# A minibinder against the ribonuclease E inhibitor RraB

The target, RraB from Alphaproteobacteria: MPVFEQHGKYRLERDGFILKLDASGQVNDETILAYTQEVLDAVQEFGGEPFAIYSRYDGQVLLTHEAESRLRDNIAERVAAGMCAAALNLNNSDYRLIVAAQIGGLYEEMGVPWREFEKYEDAKSWLEAHIADARQRASG

The starting binder, 76 residues long: NLFGPYDFEELEKYLDKAAKNLTPSELEEFIESLKSLKEMYEEKAEKGDDNGEEFAEQFGKLIEKYEKVLEERKAQ

Computed backbone of the complex, before any changes:
């Protein structure tokens, strides 16, 4: 268990078929390893149904080569488990447009529609539309 | 890892793709962020970080590249 008073912190919360990740502080390799494993555990509860993720990153999150590689692998596993869209909230992130390019680039490599949002409620509407669309395609 | 915290070839690929969709105002903000990163690594080099000078140089090349892109878009 990460020690909450020493390093970056994260929290994971489910809202229907949306998995909400909040990560703050400096996101280092240890933080990446911890939350990516927890995400993989959490998405099993969706049972293979389409789902989406909403990620909020506060502070400095520009990824090192090693962290980038780990997140890339994790995104591939999320896609295999049914992830159909991703929303980013970078309102309090340092170097927002650079971080958006890096993390958005990872999503684009895996064919995941992604978009920045300032508010969860707007992101939720957009993500739920993608979930519904993905669910319709699976039932056709 | 001998290459430090970033893979600049991969980063440039992501930045190029993102820059295509930015407004001129967003591209100015994008460039300012790269300048802040460059300054940070210049400070690390002053304090003896072995990779600081190299990273500052690499961010400098990216800045120069995107300043040219910005100028081209202002001329269109």
């Amino acid at each position: 268990m990460p020690v909450f008073e020493q390093h970056g912190k994260y929290r994971l919360e489910r809202d229907g078929f949306i998995l909400k990740l909040d990560a703050s502080g400096q996101v280092n390799d240890e933080t990446i390893l911890a939350y990516t494993q927890e995400v993989l555990d959490a998405v099993q509860e969706f049972g293979g149904e389409p789902f989406a993720i909403y990620s909020r990153y506060d502070g400095q999150v520009l990824l090192t080569h090693e962290a980038e590689s780990r997140l890339r692998d994790n995104i591939a596993e999320r896609v295999a488990a049914g992830m159909c869209a991703a929303a980013l909230n970078l309102n309090n992130s340092d170097y927002r447009l650079i971080v958006a390019a890096q993390i958005g680039g990872l999503y684009e490599e895996m064919g995941v529609p992604w978009r920045e949002f300032e508010k969860y409620e707007d992101a939720k509407s957009w993500l739920e539309a993608h979930i519904a669309d993905a669910r319709q395609r699976a039932s056709g | 890892n001998l290459f430090g915290p970033y893979d600049f070839e991969e980063l440039e690929k992501y930045l190029d793709k993102a820059a295509k969709n930015l407004t001129p105002s967003e591209l100015e903000e994008f460039i300012e962020s790269l300048k802040s990163l460059k300054e940070m690594y210049e400070e690390k080099a002053e304090k003896g970080d072995d990779n600081g000078e190299e990273f500052a140089e690499q961010f400098g090349k990216l800045i120069e590249k995107y300043e040219k892109v910005l100028e081209e878009r202002k001329a269109q």

The site on the target has three parts. L62, L63 and T64 form a loop leading to H65. Y95, L97, I98 and A101 make a largely hydrophobic patch, with R96 at its edge. Beyond Q102 and G105 lies a charged rim of E68, R72, E108 and E109. The binder meets these with its N-terminal loop and first two helices.

All structures and binding outcomes here are computed predictions, and none comes from an experiment. Each candidate is made from, and compared with, the best design so far, called the baseline. Residues belong to the binder unless assigned to the target.

## The two helices facing the target

The first candidate, Y14M in helix 1, is computed to be strongly unfavorable. The tyrosine lies against target E68, Q102, G105 and E109 and hydrogen-bonds to R72 and E109. Methionine reaches only target A101 and Q102, the binder shifts, and E10 loses its salt bridge to target R72. The site probably suits a ring that can cover the exposed glycine while offering a hydroxyl to the rim.

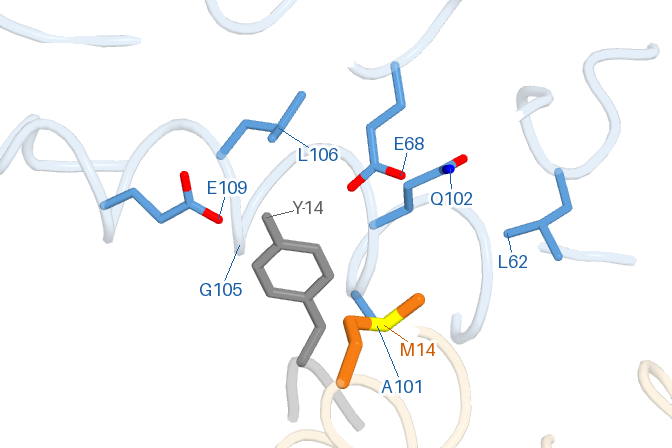
Y14M near target E68, Q102, G105 and E109, with the old side chain gray, the new one orange and target residues blue. These views use one predicted model apiece and draw its polar contacts as dashes; the text follows the consensus of the predictions, so the two can differ.

Together, N1M, L34I and L37Y are computed to be highly unfavorable, leaving no reliable binding arrangement. In the baseline, N1 only grazes the target, while in helix 2 L34 rests on target I98 and L37 on target L62 and Y95. Reshaping these leucines may spoil a close fit, though no mutation can be blamed individually.

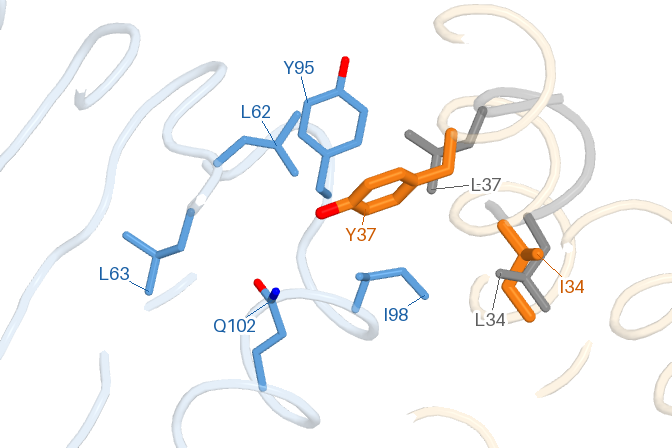
L37Y and L34I beside target L62, Y95 and I98.

N1S, F30V and S33F are also computed to be strongly unfavorable, and the binder cannot be placed with confidence. F30 originally covers target L97 and I98, and S33 sits against target Y95 and I98. Valine may leave a gap, or the new phenylalanine may crowd the patch.

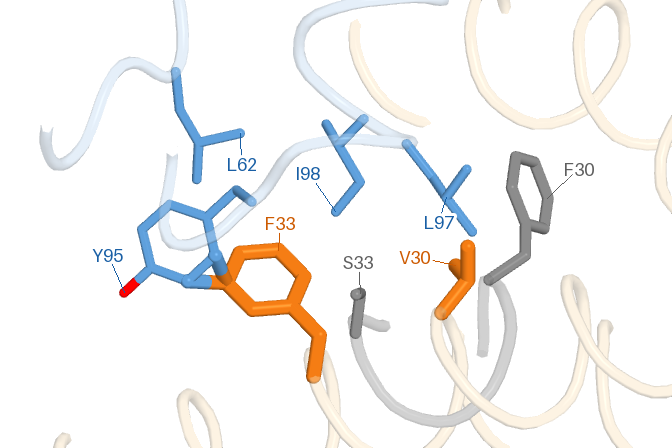
S33F and F30V beside target Y95, L97 and I98.

The candidate with E10K, Y14D and L34F is computed to be unfavorable by a wide margin, with no dependable pose. It reverses the charge paired with target R72, enlarges a side chain touching target I98, and swaps the tyrosine for a short acid near target E68 and E109. Any of these could contribute.

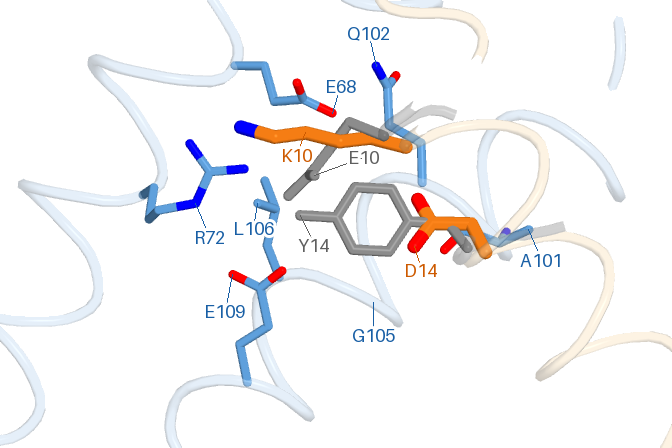
Y14D and E10K, laid onto the baseline pose, near target E68, R72 and E109.

Combining L15I, E29L and F30W is computed to be very unfavorable, and the complex is again uncertain. Leucine cannot keep the salt bridge from E29 to target R96, and the other mutations alter the shapes presented to target L97 and I98. Hydrophobic character alone seems insufficient for this patch.

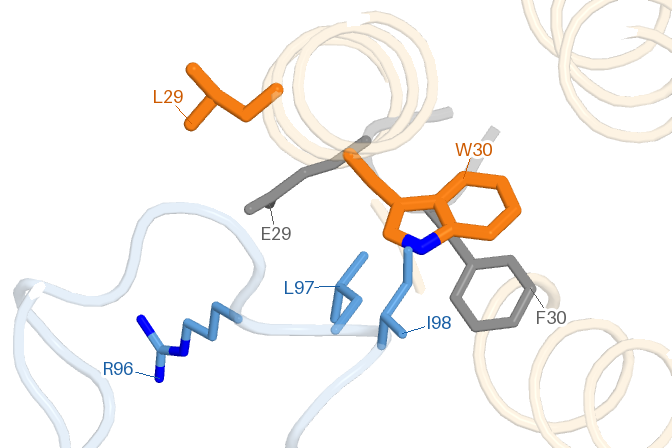
F30W and E29L beside target R96, L97 and I98.

L15M is computed to be favorable and enters the baseline. Both side chains reach from helix 1 to target I98, so the contacts do not explain the gain. Unbranched, flexible methionine may simply settle more comfortably there.

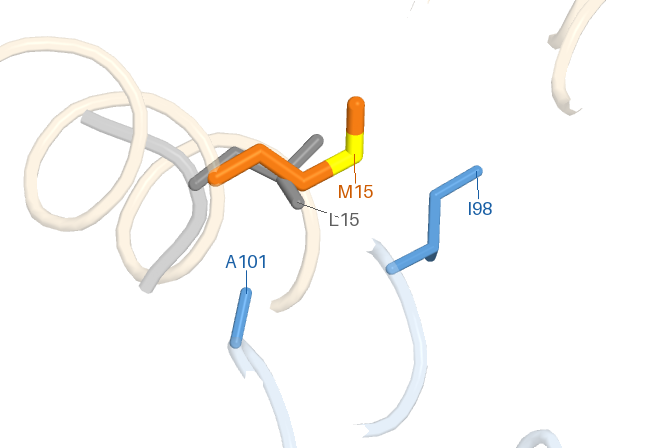
L15M beside target I98 and A101.

L11Q, in the same helix, is computed to be strongly unfavorable. The leucine only brushes target L62, I98 and Q102, yet with glutamine no trustworthy pose emerges. A polar amide may be costly in this partly hydrophobic space, or the leucine may support the binder's own fold.

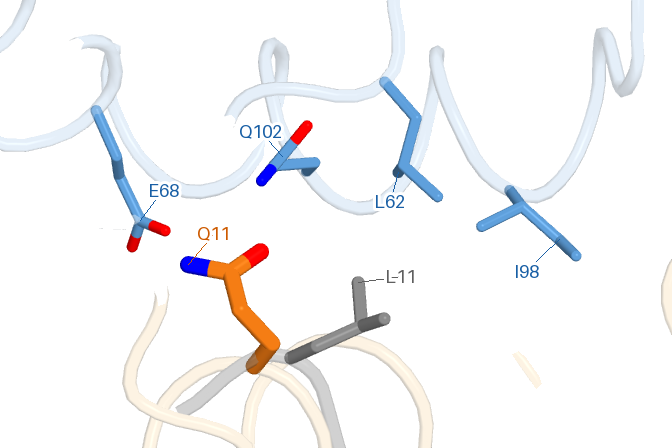
L11Q, laid onto the baseline pose, near target L62, I98 and Q102.

## The N-terminal loop and the charged rim

The mutation D7E is computed to be sharply unfavorable. The loop aspartate touches target H65 and hydrogen-bonds to it, whereas glutamate keeps the contact without the bond. Since the charge is unchanged, the extra methylene probably misplaces the carboxylate.

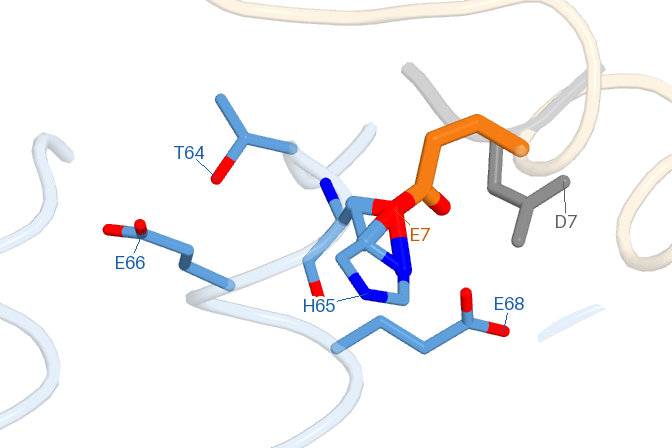
D7E near target H65 and E68.

P5T, E10L and F30M are jointly computed to be favorable, and all join M15 in the baseline. Position 5 keeps its main-chain hydrogen bond with the backbone of target H65. E10, which by now lacks its salt bridge, sits near the like charges of target E68 and E109; leucine removes that charge and rests against E68. M30 retains target L97 but loses I98. Relief of repulsion is a plausible cause, although it is not tested separately.

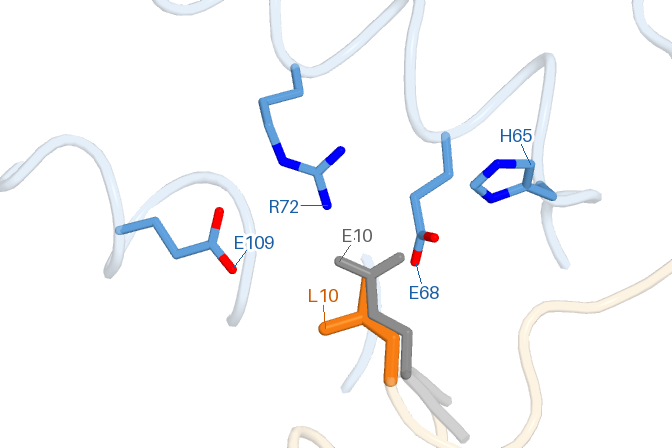
E10L among target H65, E68, R72 and E109.

Y14W is computed to be unfavorable. Tryptophan preserves the packing against target A101, Q102, G105 and E109, but hydrogen-bonds to target E68 in place of R72 and E109. Alongside the larger loss with methionine, this suggests that an aromatic ring supplies part of the fit and tyrosine's hydroxyl completes it.

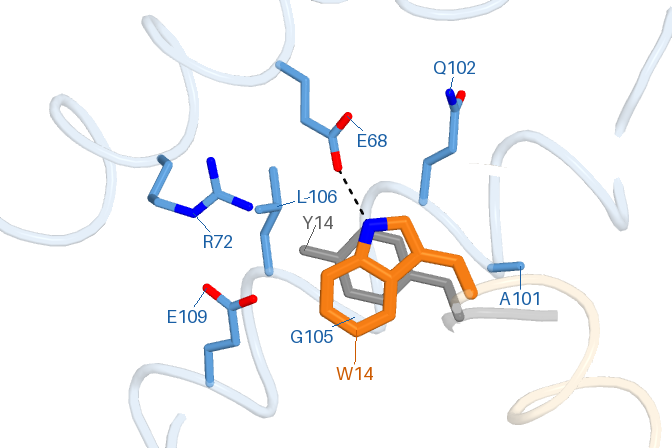
Y14W among target E68, R72, Q102, G105 and E109.

## The edges of the interface

As a group, F3E, K17R and E26I are computed to be unfavorable. Position 3 stays in marginal contact with target T64, arginine preserves the lysine's salt bridge to target E108, and I26 leans more fully on target L97. These contacts offer no clear reason for the loss.

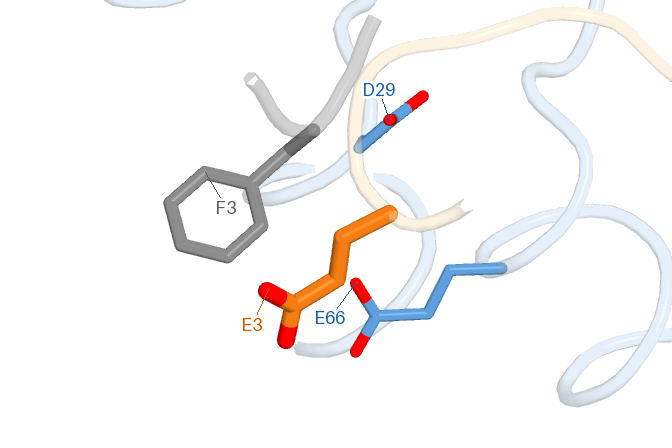
F3E near target D29 and E66.

The candidate carrying E26D, M40F and F59S is computed to be strongly unfavorable. D26 gains a salt bridge to target R96, but positions 40 and 59 lose their light contacts with target Y95 and L62, respectively. The binder moves, separating Y6 from target L62 and M15 from target I98, and breaking the hydrogen bond from Y14 to target R72. The new ion pair apparently cannot offset the wider disturbance.

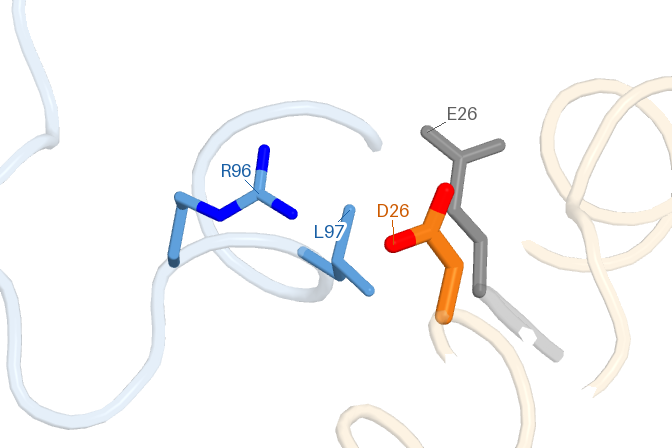
E26D beside target R96 and L97.

G4H is computed to be roughly neutral and is not kept. The glycine skims target T64, while histidine finds no lasting partner, although neighboring F3 gains contact with target E66. This loop position seems to tolerate a side chain without profiting from it.

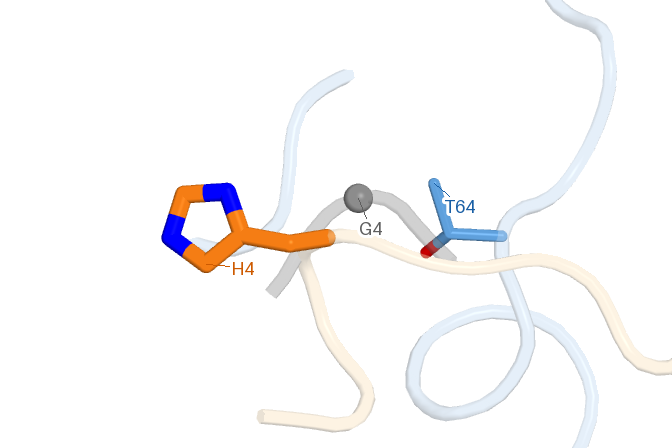
G4H near target T64.

M40P is computed to be unfavorable. A faint contact with target Y95 disappears, but the larger cost may lie within helix 2, since proline lacks the backbone amide hydrogen that helical bonding requires.

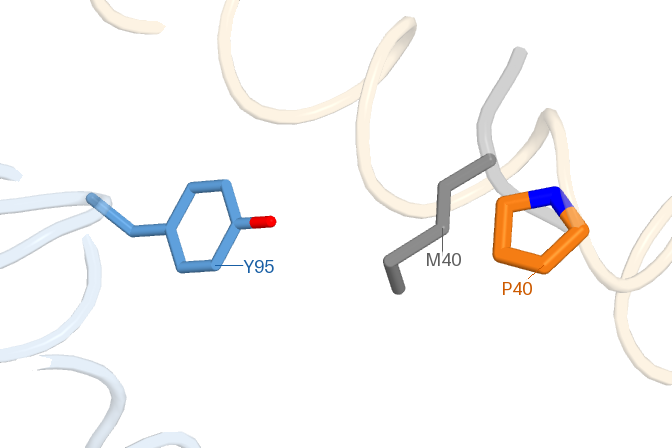
M40P near target Y95.

## Around target Y95 and the neighboring loop

Taken together, F3P, S33D and F55Q are computed to be favorable and form the next baseline. P3 lightly touches target H65, and position 55 in helix 3 has no steady target contact before or after. D33 keeps target Y95 but gives up I98, which M30 now reaches. An acid may suit the surroundings of target R96, but no salt bridge appears, and the gain belongs to the group.

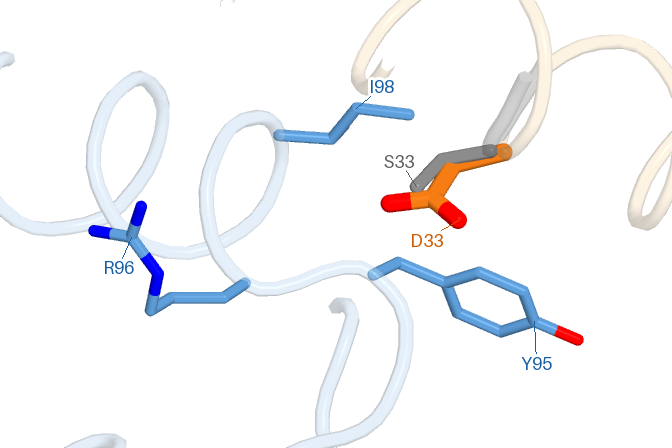
S33D beside target Y95, R96 and I98.

Y6L, D33S and M40E are computed to be unfavorable in combination. Y6 lies along target L62, L63 and T64, whereas leucine hardly reaches that loop. S33 regains target I98, E40 hydrogen-bonds to target Y95, and P3 and D7 add interactions. However, M15 and M30 lose target I98, and E26 loses target L97. The lost packing may outweigh the additions.

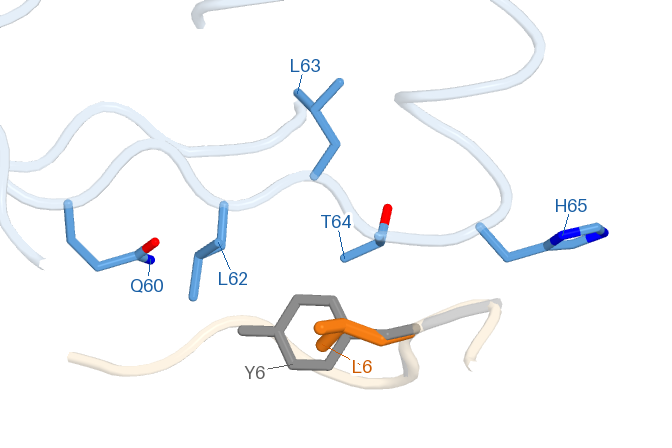
Y6L along target L62, L63, T64 and H65.

With T5Y, M30I and D33I, the result is computed to be highly unfavorable. The backbone bond to target H65 survives, and contact with target I98 passes from position 30 to 33. E29 gains a salt bridge to target R96 and L11 meets target Q102, but Y14 loses target L106 and A18 loses target A101. The β-branched isoleucines may change how the helices sit on the patch.

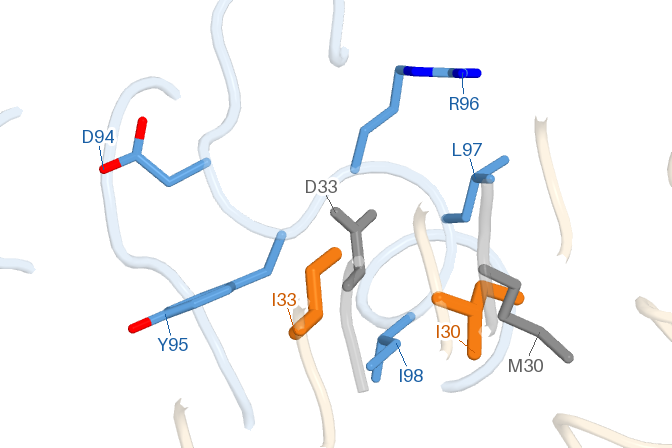
D33I and M30I beside target Y95, L97 and I98.

Y6K, D7N and D33H are computed to be strongly unfavorable. N7 and H33 hydrogen-bond to the target backbone at H65 and D94, respectively, and H33 also reaches target I98. Lysine, however, keeps none of the packing of Y6. Also lost are the T5 backbone bond to target H65, the Y14 bond to target R72 and the M15 contact with target I98. Removing the ring may unseat the loop, though its effect is not isolated.

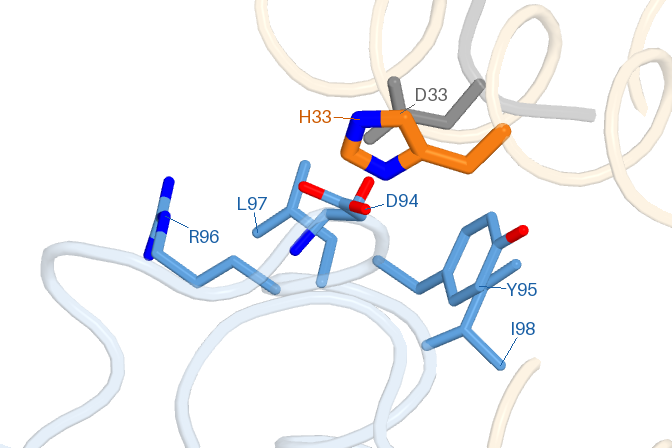
D33H beside target D94, Y95 and I98.

## The interface as a whole

The best design carries F3P, P5T, E10L, L15M, F30M, S33D and F55Q, and is computed to be far more favorable than the start, with a confidently predicted interface.

Its sequence: NLPGTYDFELLEKYMDKAAKNLTPSELEEMIEDLKSLKEMYEEKAEKGDDNGEEQAEQFGKLIEKYEKVLEERKAQ

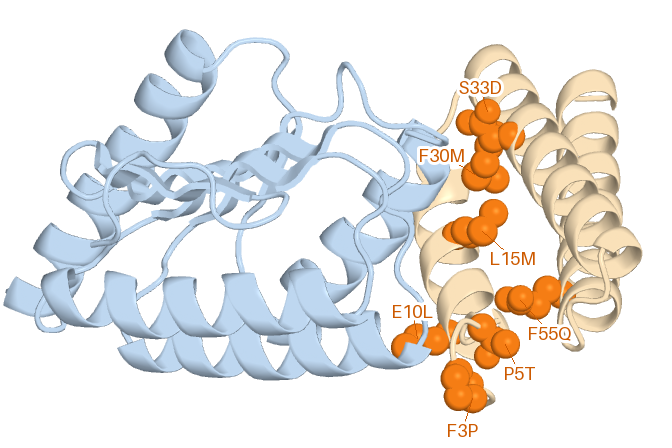
The final complex, with the target pale blue, the binder pale orange and side chains that differ from the start as orange spheres.

At the charged rim, the predictions favor tyrosine at position 14, lying over target G105 and hydrogen-bonding to R72 and E109. The best design flanks it with uncharged L10 against target E68 and with K17 paired to target E108.

On the hydrophobic patch, they favor methionine at 15 against target I98, with leucine kept at 11. A18, M30, L34 and L37 complete the nonpolar face, and D33 adjoins target Y95. Along the target loop, they favor a short acid at 7, an aromatic ring at 6 and a backbone bond from position 5 to target H65. Single mutations support the preferences at 7, 11, 14 and 15, while the rest are inferred from grouped mutations or modelled contacts.

The predictions argue against replacing Y14, lengthening D7, making position 11 polar or placing proline at 40. They also discourage adding peripheral salt bridges or hydrogen bonds at the expense of packing on the target's loop and hydrophobic patch.